The starting design is a nanobody directed at a response regulator receiver domain-containing protein from Acidobacteriaceae. All structures and binding outcomes described here are computed, and none is measured.

Target sequence: MKQRVLIVDDDRLVADTLSLVFRLNGFDSEARYSAADGLNLARSFAPTLLLTDVTMPGESGLDLADAVAREMPDCKLMMLTAYESNTPHVEKHTARTRRPIRMLYKPVRPEELIREVHELLLA

Starting nanobody: QVKLQQSGGGLVQPGGSLRLSCAASESISYVVAMGWYRQAPGNQRELVATIGVTGVTNYADSVKGRFTISRDNAKNTVYLQMNNLEPGDTAVYYCNLKLLSESFGTEEYWGQGTQVTVSS

The two are predicted to dock like this:
Amino acid sequence: MKQRVLIVDDDRLVADTLSLVFRLNGFDSEARYSAADGLNLARSFAPTLLLTDVTMPGESGLDLADAVAREMPDCKLMMLTAYESNTPHVEKHTARTRRPIRMLYKPVRPEELIREVHELLLA
Amino acid sequence: QVKLQQSGGGLVQPGGSLRLSCAASESISYVVAMGWYRQAPGNQRELVATIGVTGVTNYADSVKGRFTISRDNAKNTVYLQMNNLEPGDTAVYYCNLKLLSESFGTEEYWGQGTQVTVSS
């Protein structure tokens, strides 16, 4: 069975492109463009990995990660961000919640992204 | 600018085999996937096979078990081995390269096309 990757990013081009990268490299993948829509889909899609941007209008990627972790505790969590300034916020959240979240930074090569995802899913 | 040079193809009897090649003019860092598409007269271009940057392959149902896509990274080349060819495989075959662009979209490049004809 293919692993299921849910992509959430308020930039539709980014979300749709990342979903295509995963689909062409052995994953089932869906894209959504807000935390609310991402969580709604997650309940039926049952992702094995959530890949979300940290900063989004409305609820953040951290808010989404919390909700997914509560409802789908086996789902792995990853964030992809253009901003290293988000690292302290995610680390503080991780220390408080004790849930691991893998951080990657834009730009990223497709091969590197897929490799990091495989490593996380095997961990 | 990346160019895709195709080779192979031709006329073959049913049950025969052909091997297509597609070489990229340079090594490319942001590859998402390479693949083969085909188009018969009067039809839309359809996917035949893809190989992702990590080597994962995908095939159209009509060619599974008969066609094999493979890649040689050192030569920047993708191959399509076509076995047990049928008249329905007659089409122009196109190599495709998908890249991740700077704007985080996709860019596509296409080879020039090569005719494969399966006929008695």

Residues are numbered sequentially along each chain, not by an antibody scheme. All three of the nanobody's binding loops reach the target. In CDR1, Tyr30 lies on target Val108, Arg109 and Pro110, while Val32 and Ala33 meet the helix bearing Val21 and Leu24. In CDR2, Val53, Thr54 and Val56 gather around target Asn25. In CDR3, Leu100 rests on target Pro110, and Phe104 sits in a largely hydrophobic patch around Val14.

## Mutant 1: Val56Leu and Gly105Ile

Val56Leu with Gly105Ile leaves the predicted hold on the target far looser than at the start. Val56 originally rests against target Asn25 and Gly26, and Gly105 in CDR3 grazes Leu13 and Thr17. The mutant cannot be placed reliably. Added bulk may crowd either site, but the two effects cannot be separated.

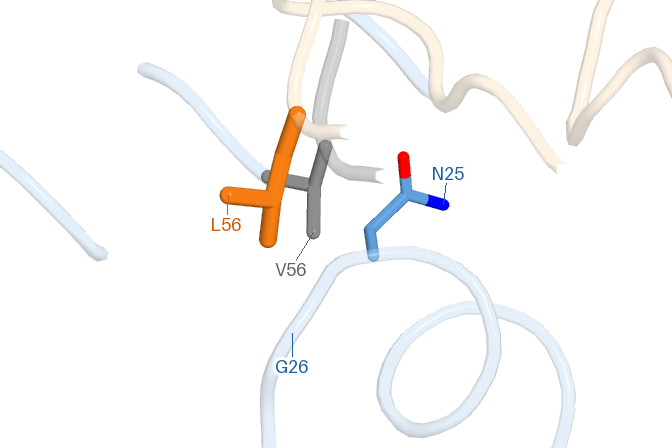
Val56Leu beside target Asn25 and Gly26, with the old side chain gray, the new one orange and target residues blue. These views use one predicted model apiece and draw its polar contacts as dashes; the text goes by what most predictions agree on, which may be fewer bonds.

## Mutant 2: Gly52Asp and Leu100Gln

Carrying Gly52Asp and Leu100Gln, the binder is severely impaired in modelled binding relative to the start. Gly52 in CDR2 only brushes target Leu24 and Asn25, while Leu100 covers Pro110. No dependable arrangement emerges. A charged group where there was no side chain could be responsible, as could a polar amide on a nonpolar contact.

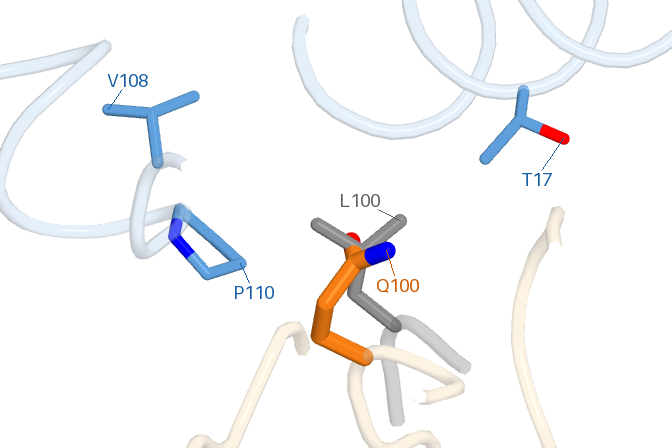
Leu100Gln, overlaid on the earlier design's pose, with target Thr17, Val108 and Pro110.

## Mutant 3: Val32Leu

Val32Leu brings a large loss in predicted affinity against the starting design. Val32 contacts target Val21 and Pro110 and makes a backbone hydrogen bond to Asn25; with leucine, the binder's position becomes uncertain. Both residues are hydrophobic, so shape is the likely issue: leucine branches one carbon farther from the backbone.

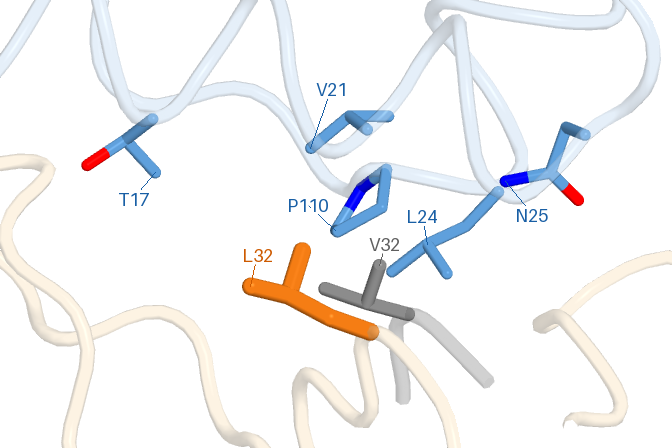
Val32Leu among target Thr17, Val21, Leu24, Asn25 and Pro110.

## Mutant 4: Phe104Leu

With Phe104Leu, computed binding holds roughly steady, and the start remains the best design so far. Phenylalanine touches target Val14, Leu18, Leu80 and Lys106. Leucine gives up Leu18 and Leu80 but keeps the others, along with the backbone hydrogen bond to Thr17. A smaller hydrophobic group apparently suffices.

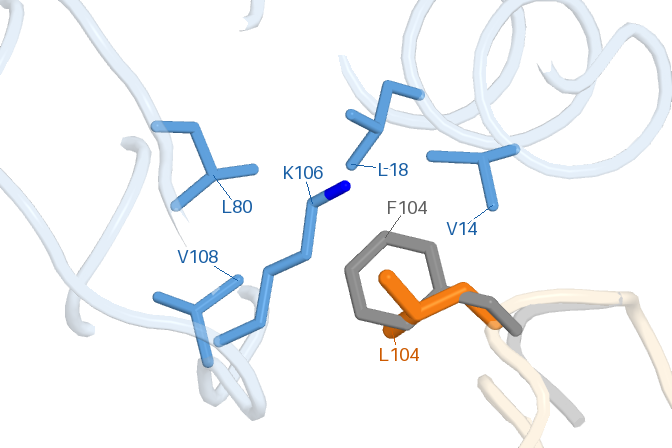
Phe104Leu with target Val14, Leu18, Leu80, Lys106 and Val108.

## Mutant 5: Ile28Val and Thr54Met

Together, Ile28Val and Thr54Met tighten the predicted hold, and both are carried forward in the best design so far. Position 28 in CDR1 has no lasting target contact either way. Met54 gives up threonine's hydrogen bonds to target Asn25 but stays on Ile114. Binder Val53 now reaches Ile114 too, while it and Val32 leave Pro110.

Better hydrophobic packing around Ile114 may outweigh the lost bonds, though neither replacement is tested alone.

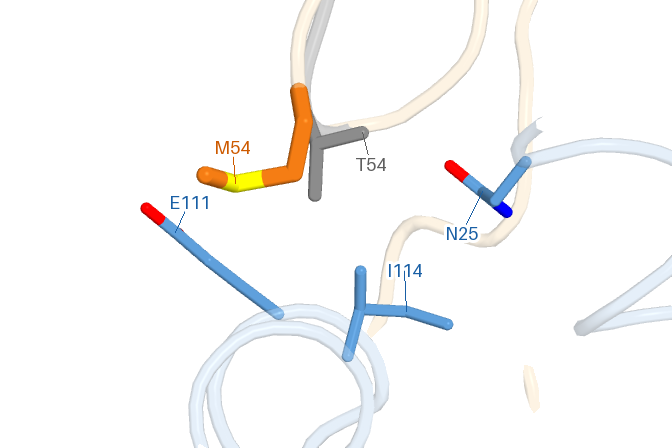
Thr54Met near target Asn25, Glu111 and Ile114.

## Mutant 6: Thr50Met

With Thr50Met added, the nanobody is expected to bind far more weakly than the best design so far. Thr50 in CDR2 skims target Leu24. Methionine finds no stable contact, and binder Val53 loses target Ile114. The longer side chain may disturb the loop, but these small changes hardly explain so large a drop.

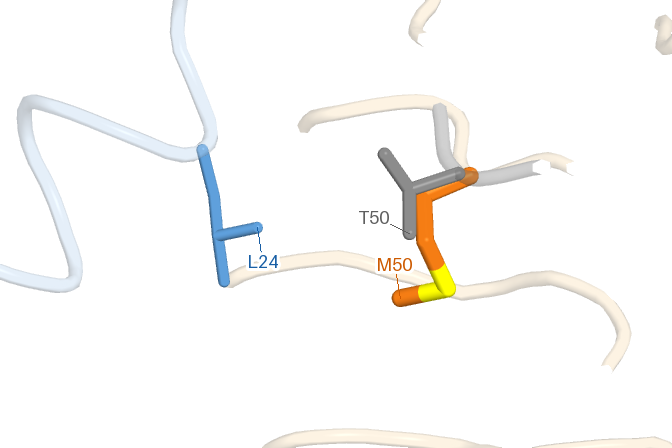
Thr50Met with target Leu24.

## Mutant 7: Ala33Phe and Gly52Ser

The mutant combining Ala33Phe and Gly52Ser shows a steep fall in computed affinity and is set aside. Ala33 sits against target Leu24, with Gly52 just within reach of Leu24 and Asn25. No trustworthy complex results. These small residues probably let the target helix come close, and enlarging either could obstruct it.

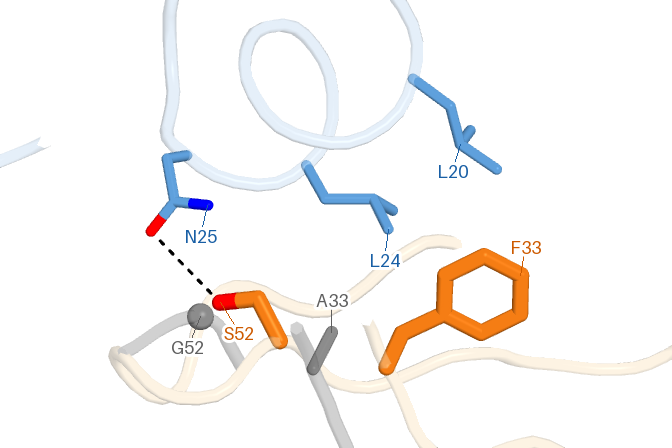
Ala33Phe and Gly52Ser near target Leu20, Leu24 and Asn25.

## Mutant 8: Tyr30Arg

After Tyr30Arg, predicted binding stays about level with the best design so far, which keeps tyrosine. The ring lies on target Arg109 and Pro110, whereas arginine only brushes Pro107 through Pro110. Binder Val53 regains target Pro110, and Val56 loses Gly26. The aromatic contact seems dispensable, or else these shifts offset its loss.

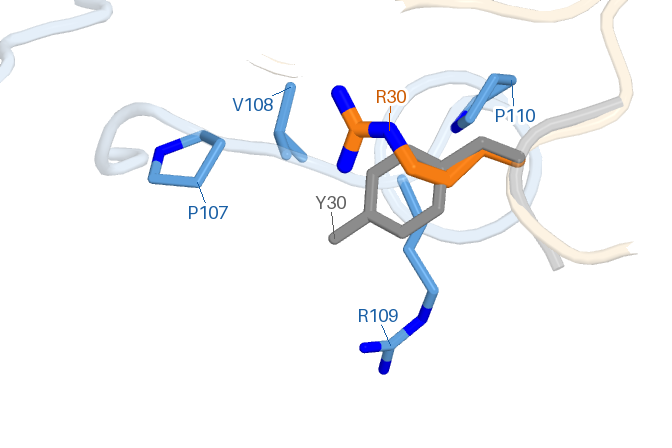
Tyr30Arg alongside target Pro107, Val108, Arg109 and Pro110.

## Mutant 9: Val53Ile and Phe104Arg

Val53Ile plus Phe104Arg leaves the modelled grip much looser than that of the best design so far. Ile53 keeps valine's contacts and adds packing against target Asn25 and Pro110. Binder Val32 also regains Pro110, while Val56 loses Gly26.

Arg104, however, loses both the hydrophobic patch and the hydrogen bond to target Thr17. Burying a charge is costly, and leucine is tolerated here, so arginine is the likelier cause, although it is not isolated.

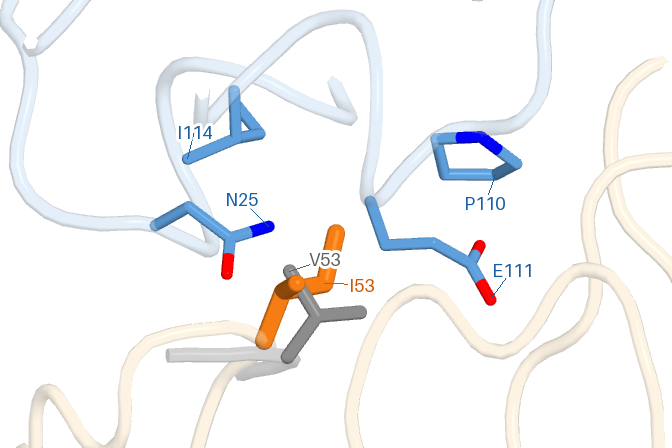
Val53Ile with target Asn25, Pro110, Glu111 and Ile114.

## Mutant 10: Ala33Phe and Lys98Tyr

Bearing Ala33Phe and Lys98Tyr, the binder falls far below the best design so far in predicted binding. Ala33 rests on target Leu24, which Lys98 in CDR3 touches lightly. The mutant has no clear binding position, perhaps because there is too little room for aromatic rings around that leucine.

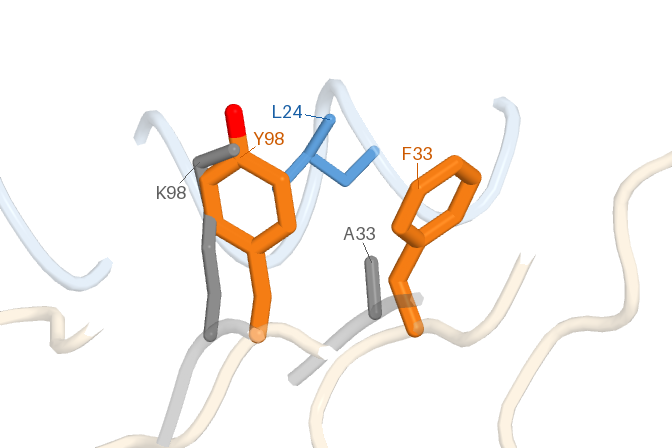
Ala33Phe and Lys98Tyr beside target Leu24.

## Mutant 11: Val32Ile

Val32Ile yields a gain in predicted affinity and joins the best design so far. Isoleucine preserves the contact with target Val21 and the backbone hydrogen bond to Asn25, and also reaches Leu24.

Compare its isomer leucine, which fares badly in the starting design. Isoleucine shares valine's branch at the beta carbon, so it plausibly keeps the original fit while extending one more carbon toward the helix.

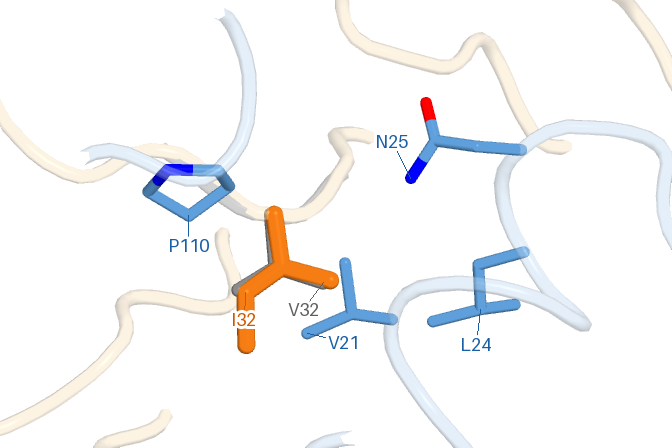
Val32Ile among target Val21, Leu24, Asn25 and Pro110.

## Mutant 12: Glu107Asp

With Glu107Asp, modelled binding is essentially unchanged, and the replacement is not kept. Neither side chain at this CDR3 position contacts the target consistently. Shortening it while preserving its charge presumably leaves the interface undisturbed.

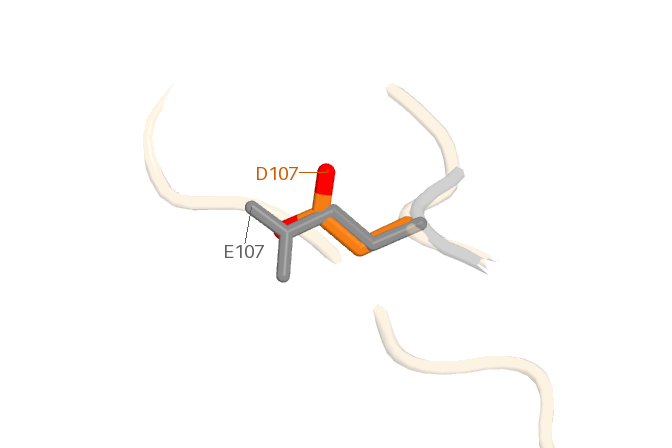
Glu107Asp, with no target residue near enough to draw.

## Mutant 13: Ile32Asn and Lys98Trp

Ile32Asn with Lys98Trp greatly loosens the predicted hold compared with the best design so far. Ile32 lies against target Val21 and Leu24, and Lys98 grazes Leu24; where the mutant would sit is unresolved. Polar asparagine may suit that nonpolar surface poorly, tryptophan may crowd it, or both.

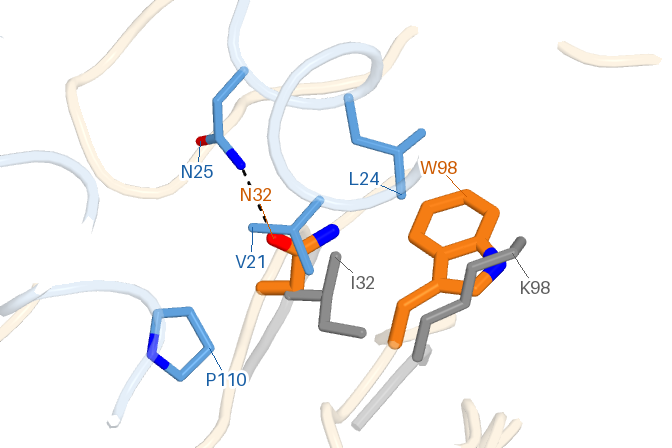
Ile32Asn and Lys98Trp with target Val21, Leu24, Asn25 and Pro110.

## Mutant 14: Gly52Leu

Carrying Gly52Leu alone, the binder is expected to be far weaker than the best design so far. Glycine's light touch on target Leu24 and Asn25 gives way to no reliable placement at all. Alongside the paired aspartate and serine mutants, this suggests that the site lacks room for a side chain or needs glycine's backbone freedom.

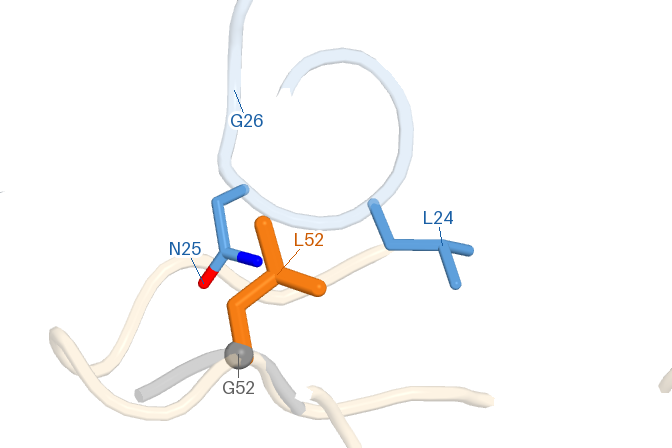
Gly52Leu, overlaid on the earlier design's pose, with target Leu24, Asn25 and Gly26.

## Mutant 15: Phe104Leu and Glu107Asp

Combining Phe104Leu and Glu107Asp gives no appreciable change in computed affinity, so the best design so far stands. Leu104 again keeps target Val14, Lys106 and the hydrogen bond to Thr17 while losing Leu18 and Leu80. Position 107 remains uninvolved. Replacements that are neutral separately are, in this case, neutral together.

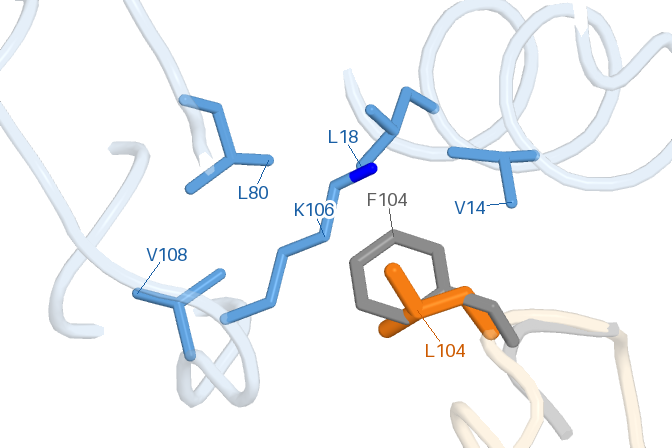
Phe104Leu amid target Val14, Leu18, Leu80, Lys106 and Val108.

## What this target wants from a binder

The best design overall is mutant 11, which carries Ile28Val, Val32Ile and Thr54Met. It is predicted to bind far better than the start, and its interface is modelled with confidence.

Final nanobody: QVKLQQSGGGLVQPGGSLRLSCAASESVSYVIAMGWYRQAPGNQRELVATIGVMGVTNYADSVKGRFTISRDNAKNTVYLQMNNLEPGDTAVYYCNLKLLSESFGTEEYWGQGTQVTVSS

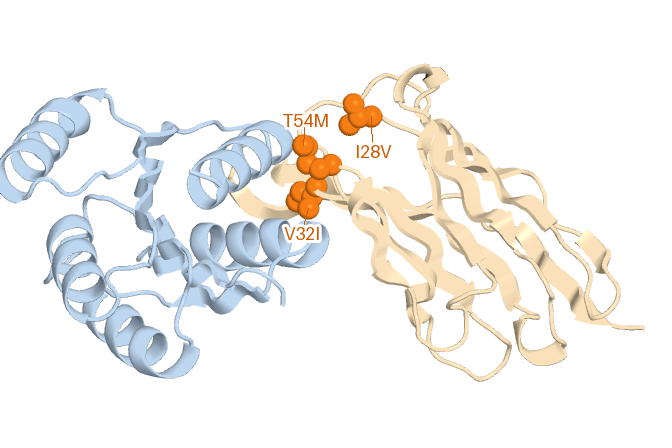
The final complex, with the target pale blue, the binder pale orange and the side chains changed by Ile28Val, Val32Ile and Thr54Met as orange spheres.

The predictions favor a closely fitted hydrophobic surface, with backbone hydrogen bonds from binder positions 32 and 53 to target Asn25 and from 104 to Thr17. Position 32 does best with beta-branched isoleucine against target Val21 and Leu24. Val53 and Met54 cover target Ile114, though methionine's benefit is seen only together with Ile28Val. Position 104 accepts phenylalanine or leucine at the patch around target Val14. Binder Tyr30, Val56 and Leu100 complete the interface, with arginine tolerated at 30.

The predictions also favor keeping Ala33, Thr50 and Gly52 small near target Leu24. Single replacements argue against leucine at 32 or 52 and methionine at 50. Paired ones warn, less conclusively, against aromatic rings at 33 or 98, polar residues at 32 or 100, extra bulk at 56 or 105, and arginine at 104.